Student: How does a helical minibinder grip a site where greasy side chains lie among charges and exposed backbone groups? Covering the first is favorable, but covering the others costs them their water.

The target is UPF0102 protein GSM42_05530: MIDPRKETGRRGEDMAAGYLVSKGWELVARNWATNLGELDIVANDGLHVVFVEVRTTTSNQFGLGFQSVDYRKQQQVRRLATQFLQQQQMGDLPLRFDVISVLLSKERAFVDLQHLEGVF

The starting binder is: MIELFKKLSLEDQEEILERVEKFLRQFLAILRDMYEEIEEEKEEKKEKGEPEDSILDKLADFINDALIILFFKKESIKEEIKRIKRRQQ

Predicted complex (target, then binder):
Amino acid sequence: MIDPRKETGRRGEDMAAGYLVSKGWELVARNWATNLGELDIVANDGLHVVFVEVRTTTSNQFGLGFQSVDYRKQQQVRRLATQFLQQQQMGDLPLRFDVISVLLSKERAFVDLQHLEGVF
Amino acid sequence: MIELFKKLSLEDQEEILERVEKFLRQFLAILRDMYEEIEEEKEEKKEKGEPEDSILDKLADFINDALIILFFKKESIKEEIKRIKRRQQ
Repeated sequence: MIDPRKETGRRGEDMAAGYLVSKGWELVARNWATNLGELDIVANDGLHVVFVEVRTTTSNQFGLGFQSVDYRKQQQVRRLATQFLQQQQMGDLPLRFDVISVLLSKERAFVDLQHLEGVF
Repeated sequence: MIELFKKLSLEDQEEILERVEKFLRQFLAILRDMYEEIEEEKEEKKEKGEPEDSILDKLADFINDALIILFFKKESIKEEIKRIKRRQQ
């Protein structure tokens, strides 16, 4: 049995990946994991190695305007990014940390998406 | 047609793309409202024990497919506008 919240998150991440490809970005990795956790999407926008955290919601009550990543998650993502860069030997490009917020309907249909660049 | 667009100045290219992006933003808002109205009607019928209406299902699917396609096109246009602005520096 598939957890509805896990399927909602997978759907949102697929939408975020498709969005980044539609902008012409290169997807470097998805769901890259170590014992410290998981990086949702790693991409290259032609200028940066961009670590993208994907947040998915089915609530329209607050809109997409602000979905912060708490401090512990930010530090986890930074540590994971360091591991990624060491393993992939990608030290030359500037780094950036982005958030993509995806709004889905209760039926998991696409509603909207907001991309916040350089938010941590 | 695309060849004619590329012969325009970078400023004209930017202006046209900005107009198209604005139109898509407005149209997407309309499509989102329509999708929500259709899903509310489907939920009301379900709560009343009425059978599923296949026309409402097909319309909702069509609108959502359009939402996805048009949203991604809009974002591609925004990225191209950014590229043009970088060339103008």

Tutor: Helices 2 and 3 of the binder lie against a target helix and the neighboring loop and strand. Every structure and outcome here is a computed prediction, untested by experiment. Each step mutates the incumbent, the best binder so far.

Student: Binder Asn64, on helix 3, touches target Ala109 and hydrogen-bonds to the Phe110 backbone. What does Asn64Leu do?

Tutor: The modelled interface deteriorates sharply, and the binder has no reliable placement. Leucine cannot make that hydrogen bond, so it probably leaves a backbone group without a partner.

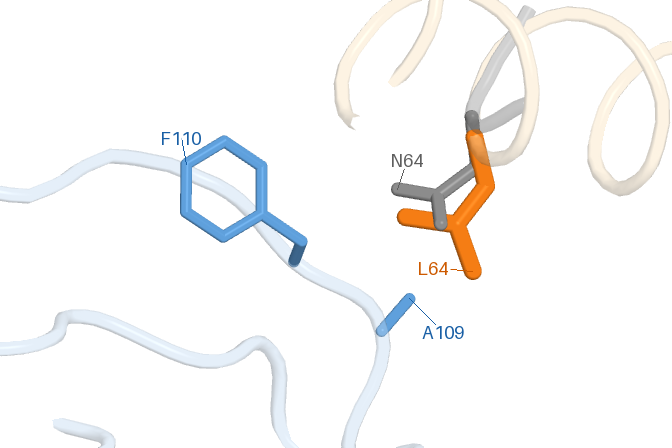
Asn64Leu is overlaid on the incumbent's pose by target Ala109 and Phe110, with the old side chain gray, the new orange and target residues blue. The close-ups each come from a single predicted structure, whose polar contacts are dashed; the text follows the consensus of the predictions, so the two can differ.

Student: What about Phe27Gln + Asp61Glu + Asn64Asp + Phe72Tyr? Binder positions 27 and 61 have no lasting contacts, Asn64 holds the target loop, and Phe72 covers target Met15, Gly18, Tyr19 and Ser22.

Tutor: The modelled interface improves, making this the incumbent. Asp64 keeps the loop contacts and adds a salt bridge to target Arg11, while Tyr72 hydrogen-bonds to the target's Met15 backbone. Binder Arg32 trades its salt bridge with target Asp112 for a bond to the Phe110 backbone, and binder Lys82 loses its bridge to target Glu117. The new polar links at 64 and 72 plausibly help, though no mutation is isolated.

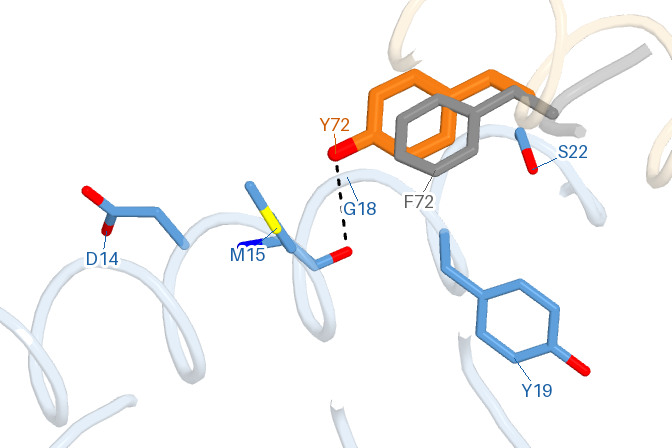
Phe72Tyr is shown with target Met15, Gly18, Tyr19 and Ser22.

Student: Binder Glu39 rests against target Glu107, another negative charge. How does Glu39Met fare?

Tutor: The modelled interface is essentially unchanged, so Glu39 stays. Methionine still touches Glu107, and binder Ser76 gains a bond to the target's Ser22 backbone. The like charges apparently cost little.

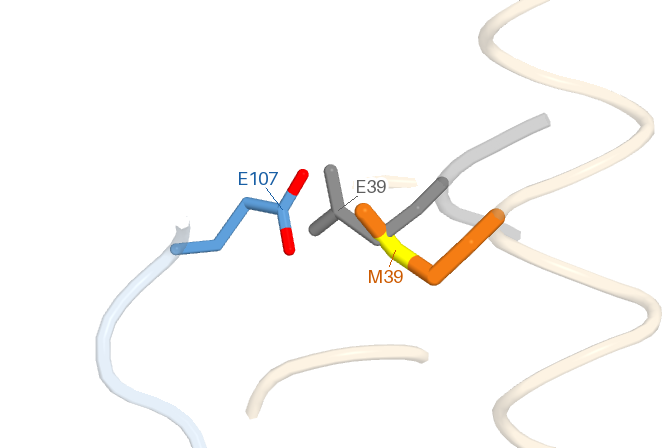
Glu39Met is shown beside target Glu107.

Student: And Arg32Glu? This helix 2 arginine bonds to the target's Phe110 backbone and leans on Val111.

Tutor: The modelled interface deteriorates badly, with no dependable docking. Glutamate is shorter, cannot donate a hydrogen bond, and may be repelled by target Asp112.

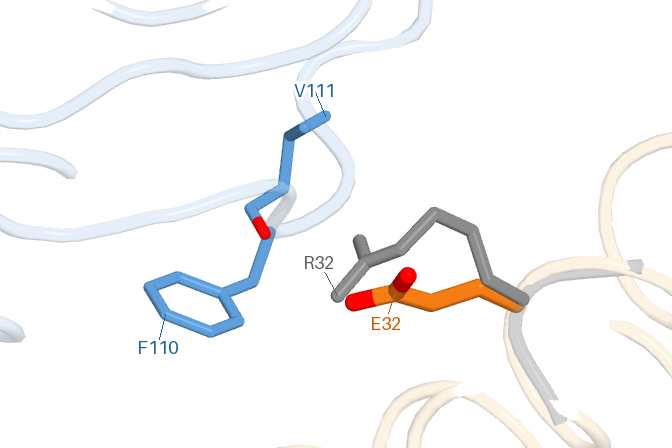
Arg32Glu is overlaid on the incumbent's pose near target Phe110 and Val111.

Student: Binder Asp64 engages target Arg11, Ala109 and the Phe110 backbone. What follows from Asp64Val?

Tutor: A large deterioration of the modelled interface, leaving the binder's position uncertain. Like leucine, valine offers neither charge nor hydrogen bonding, which suggests this spot needs a polar partner.

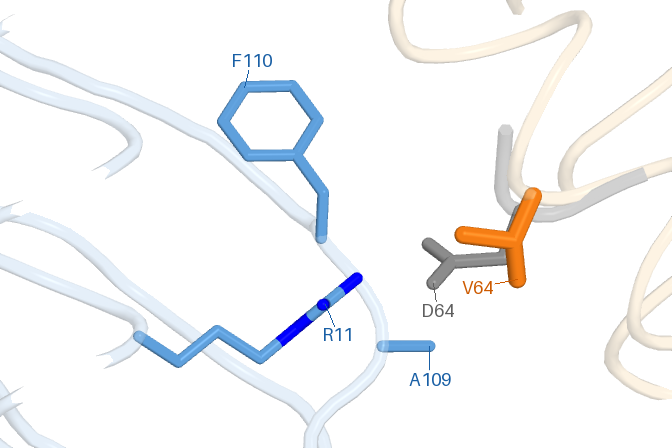
Asp64Val is overlaid on the incumbent's pose with target Arg11, Ala109 and Phe110.

Student: Binder Phe71, on helix 3, nestles against target Phe110 and Leu113. What happens with Phe71Thr?

Tutor: The modelled interface deteriorates severely, and no convincing arrangement emerges. Threonine is probably too small and polar to cover that hydrophobic patch as the ring does.

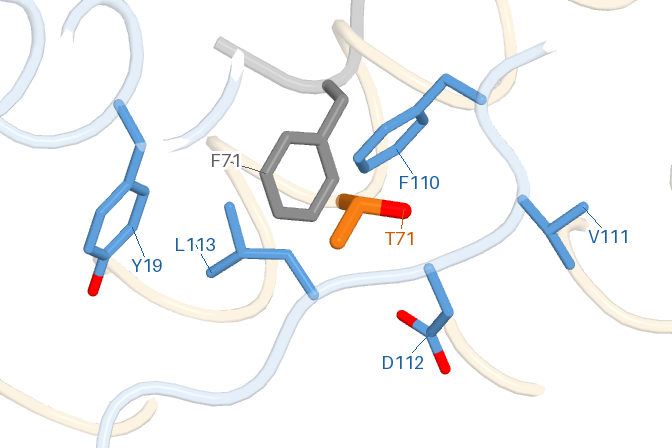
Phe71Thr is shown with target Tyr19, Phe110 and Leu113.

Student: One helical turn back, binder Ile68 contacts target Met15 and Phe110. What about Ile68Val?

Tutor: This improves the modelled interface and is carried forward. Valine keeps both contacts, while binder Tyr72 gains packing against target Met15, and binder Glu79 against target Lys23. Losing one carbon may let the helix settle closer.

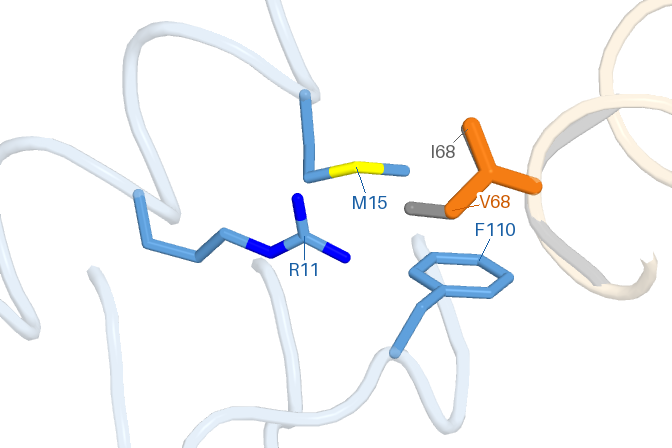
Ile68Val is shown with target Arg11, Met15 and Phe110.

Student: Next is Tyr35Phe + Glu39Leu + Asp64Asn + Leu67Ala. On the target, Tyr35 touches Ala109, Glu39 meets Glu107, Asp64 holds Arg11 and the loop, and Leu67 grazes Phe110.

Tutor: The modelled interface deteriorates, so the incumbent stands. Phe35 and Asn64 retain their loop contacts and binder Ser76 bonds to the target's Ser22 backbone, but the Arg11 salt bridge disappears, and positions 39 and 67 lose touch. The missing bridge is a plausible cause, though the four effects cannot be separated.

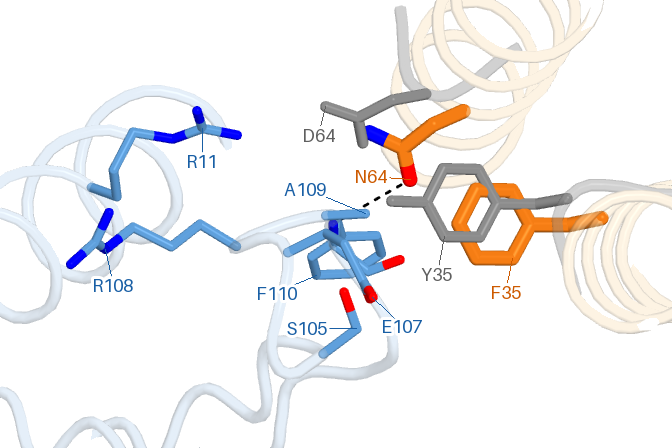
Asp64Asn and Tyr35Phe are shown with target Arg11, Glu107, Ala109 and Phe110.

Student: Binder Glu79, further along helix 3, lies against target Lys23 and forms a salt bridge with it. How does Glu79Ala do?

Tutor: The modelled interface improves, and Ala79 joins the incumbent. Alanine still touches Lys23, and binder Lys82 no longer sits near that like charge. An exposed salt bridge often earns little, and alanine favors helices, so the exchange may be worthwhile.

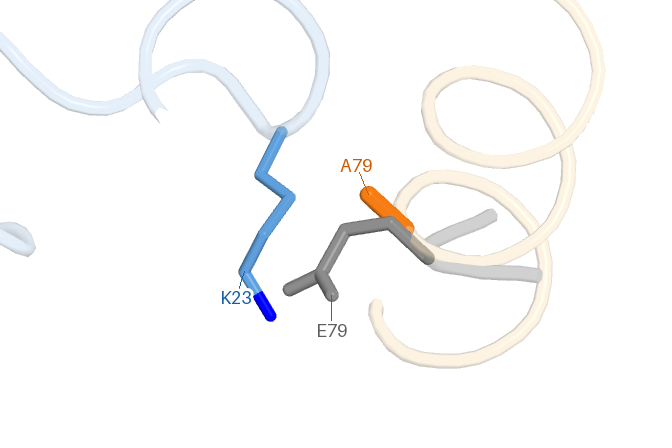
Glu79Ala is shown beside target Lys23.

Student: What of Tyr35Asn + Asp64Glu + Tyr72Ala + Glu75Ala? The first two old residues meet the target loop at Ala109, Tyr72 spans the target helix, and Glu75 touches its Tyr19.

Tutor: The modelled interface deteriorates greatly, with no trustworthy placement. Removing two aromatic rings probably strips away much packing, and glutamate may be too long for position 64, but blame cannot be divided.

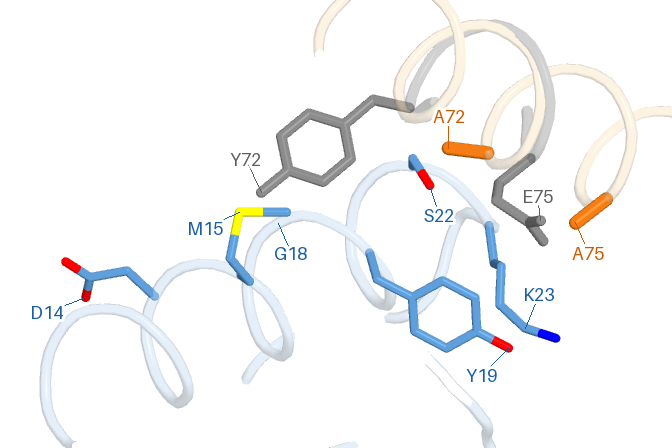
Tyr72Ala and Glu75Ala are overlaid on the incumbent's pose along target Met15, Gly18, Tyr19 and Ser22.

Student: And Tyr35Phe + Asp64Arg + Val68Tyr? These alter the partners of target Ala109, of Arg11 and the loop, and of Met15 and Phe110.

Tutor: There is a steep deterioration in the modelled interface, and the docking becomes unclear. Arginine would face the positive Arg11, and tyrosine may overcrowd a space that suits valine. Either could be responsible.

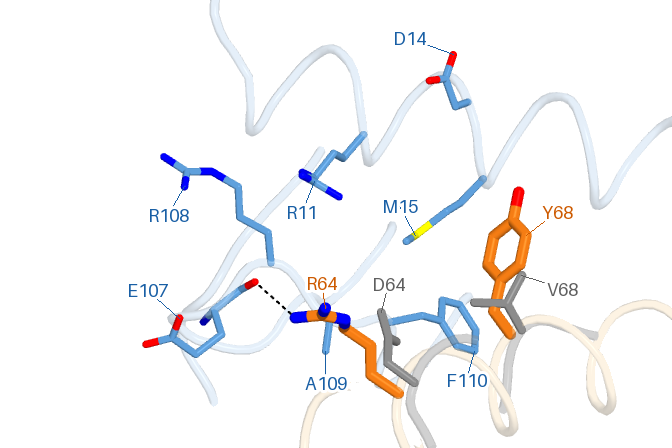
Asp64Arg and Val68Tyr are shown with target Arg11, Met15, Ala109 and Phe110.

Student: How about Gln27Phe + Asp64Gln + Ala79Glu + Arg87Glu? Binder positions 27 and 87 lack stable contacts, Asp64 pairs with target Arg11, and Ala79 touches target Lys23.

Tutor: The modelled interface deteriorates markedly. Gln64 keeps the bond to the target's Phe110 backbone but lacks the Arg11 bridge. Glu79 regains its Lys23 bridge while approaching the negative target Glu117, and binder Phe71 loses a contact with target Tyr19. Positions 64 and 79 are the likeliest contributors, given the earlier steps.

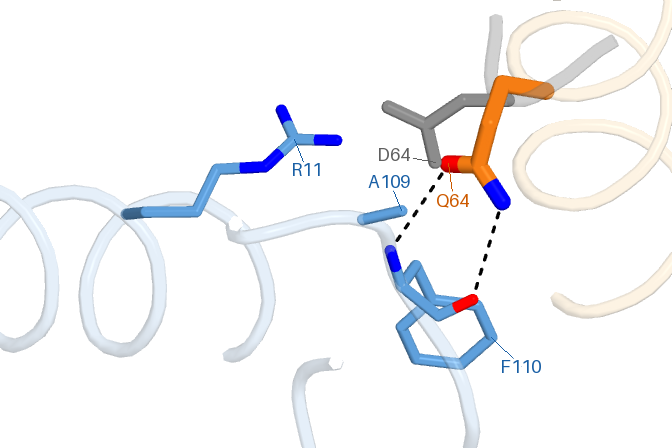
Asp64Gln is shown with target Arg11, Ala109 and Phe110.

Student: What does Ile2Glu + Arg32His + Leu67Ile bring? Ile2, on helix 1, has no regular partner. Arg32 bonds to the backbone of target Phe110 and Val111 and rests on Val111, while Leu67 brushes Phe110.

Tutor: An improved modelled interface, and all three are kept. His32 stays against Val111 without the backbone bonds, Ile67 still only skims Phe110, and Glu2 has no regular partner either. The contacts do not explain the gain, but they suggest arginine's hydrogen bonds are dispensable.

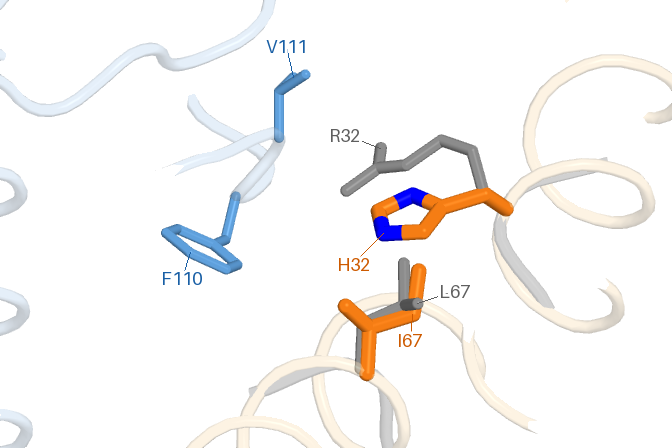
Arg32His and Leu67Ile are shown with target Phe110 and Val111.

Student: Consider Tyr35Leu + Glu39Ile + Tyr72Val + Arg83Asp. The old residues meet, respectively, the target's Ala109, its Glu107, its helix around Gly18, and its Lys23 backbone.

Tutor: Here the modelled interface deteriorates heavily, without a credible pose. Valine probably cannot replace Tyr72's broad ring, and aspartate cannot donate Arg83's hydrogen bond, although neither change is tested alone.

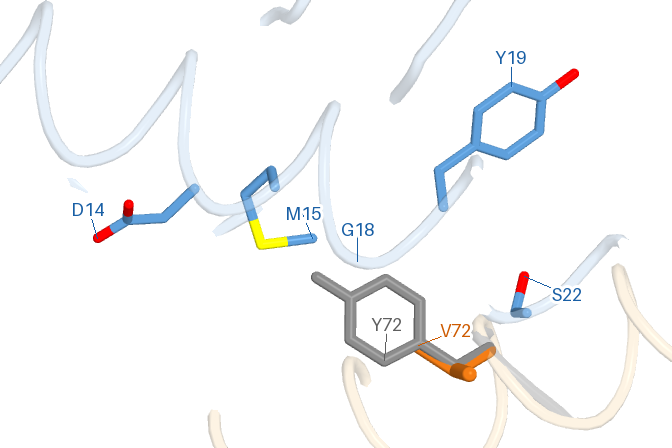
Tyr72Val is overlaid on the incumbent's pose by target Met15, Gly18, Tyr19 and Ser22.

Student: And His32Leu + Tyr35Leu + Ile67Leu, whose old side chains touch target Val111, Ala109 and, lightly, Phe110?

Tutor: The modelled interface deteriorates drastically, and the binder finds no settled position. Earlier incumbents carry Leu67, so suspicion falls on losing the rings at 32 and 35, which may fit this surface better than branched leucines.

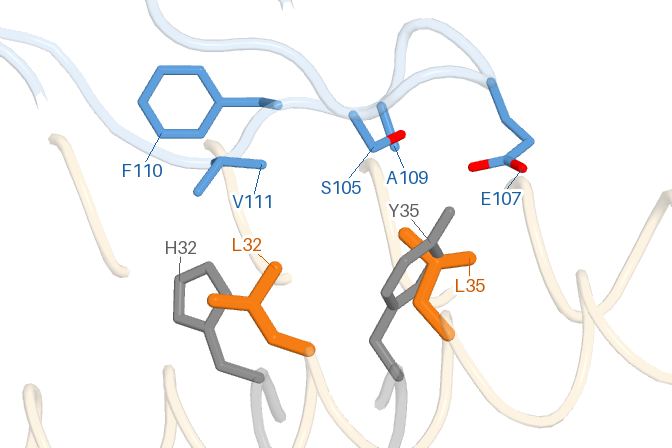
His32Leu and Tyr35Leu are shown with target Ala109, Phe110 and Val111.

Student: What about Asp64Tyr alone, replacing the partner of target Arg11, Ala109 and the Phe110 backbone?

Tutor: The modelled interface deteriorates strongly, with no reliable docking. Tyrosine can hydrogen-bond, but it is uncharged, and its bulky ring probably puts the hydroxyl beyond the spot that aspartate reaches.

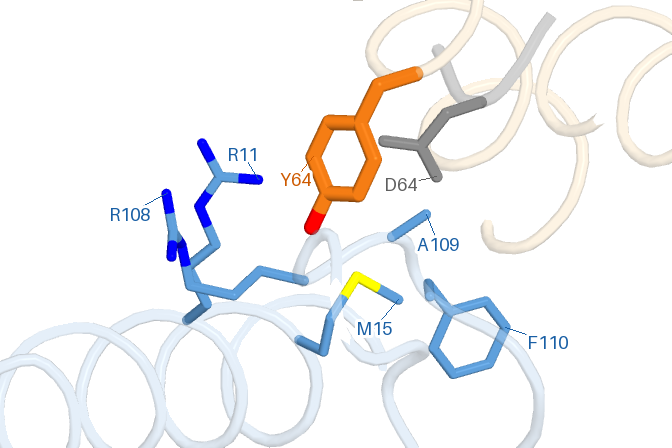
Asp64Tyr is overlaid on the incumbent's pose with target Arg11, Met15, Ala109 and Phe110.

Student: How does His32Leu + Glu39Trp + Ala79Met fare? Those positions rest on target Val111, Glu107 and Lys23.

Tutor: The deterioration of the modelled interface is large, and the placement is uncertain. Both variants with His32Leu fare poorly, which hints that leucine is unsuitable there, but added bulk at 39 or 79 could also matter.

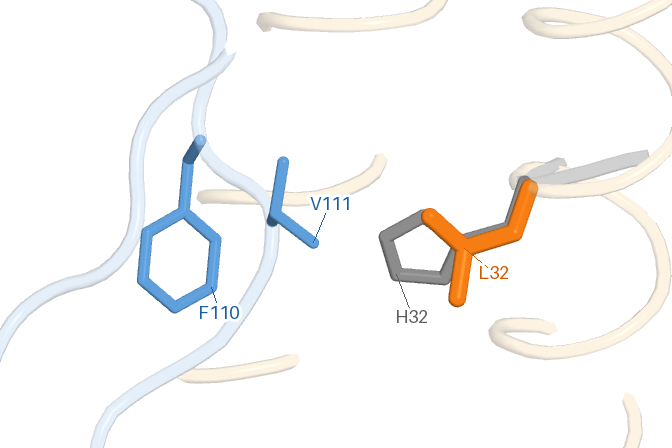
His32Leu is overlaid on the incumbent's pose near target Phe110 and Val111.

Student: Which design comes out best overall?

Tutor: The incumbent formed by Ile2Glu + Arg32His + Leu67Ile, which also carries Phe27Gln, Asp61Glu, Asn64Asp, Ile68Val, Phe72Tyr and Glu79Ala. Its interface is confidently predicted and greatly improved over the start.

Its sequence is: MEELFKKLSLEDQEEILERVEKFLRQQLAILHDMYEEIEEEKEEKKEKGEPEDSILDKLAEFIDDAIVILFYKKESIKAEIKRIKRRQQ

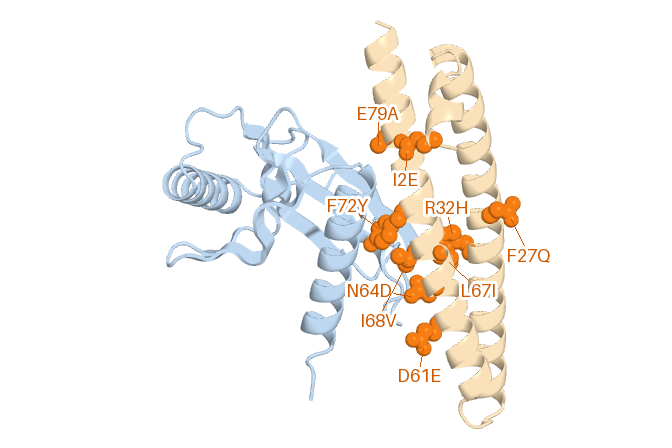
The whole final complex shows the target in pale blue and the binder in pale orange, with side chains that differ from the start as orange spheres.

Student: So what does this target want from a binder?

Tutor: The predictions favor a hydrophobic center on helix 3 with a short polar anchor beside it. The anchor is binder position 64, preferably aspartate, which reaches both the target's Phe110 backbone and Arg11. The center is a compact Val68 against target Met15 and Phe110, an aromatic Phe71 against target Tyr19, Phe110 and Leu113, and a Tyr72 ring across the target helix.

Around these, the predictions favor a small Ala79 by target Lys23. With less direct support, they also favor His32 and Tyr35 on target Val111 and Ala109, and Arg83 bonding to the Lys23 backbone. They argue against hydrophobic or bulky residues at 64, a small polar residue at 71 and a negative charge at 32. From combined mutations only, they also discourage bulk at 68 and removing the rings at 32, 35 and 72.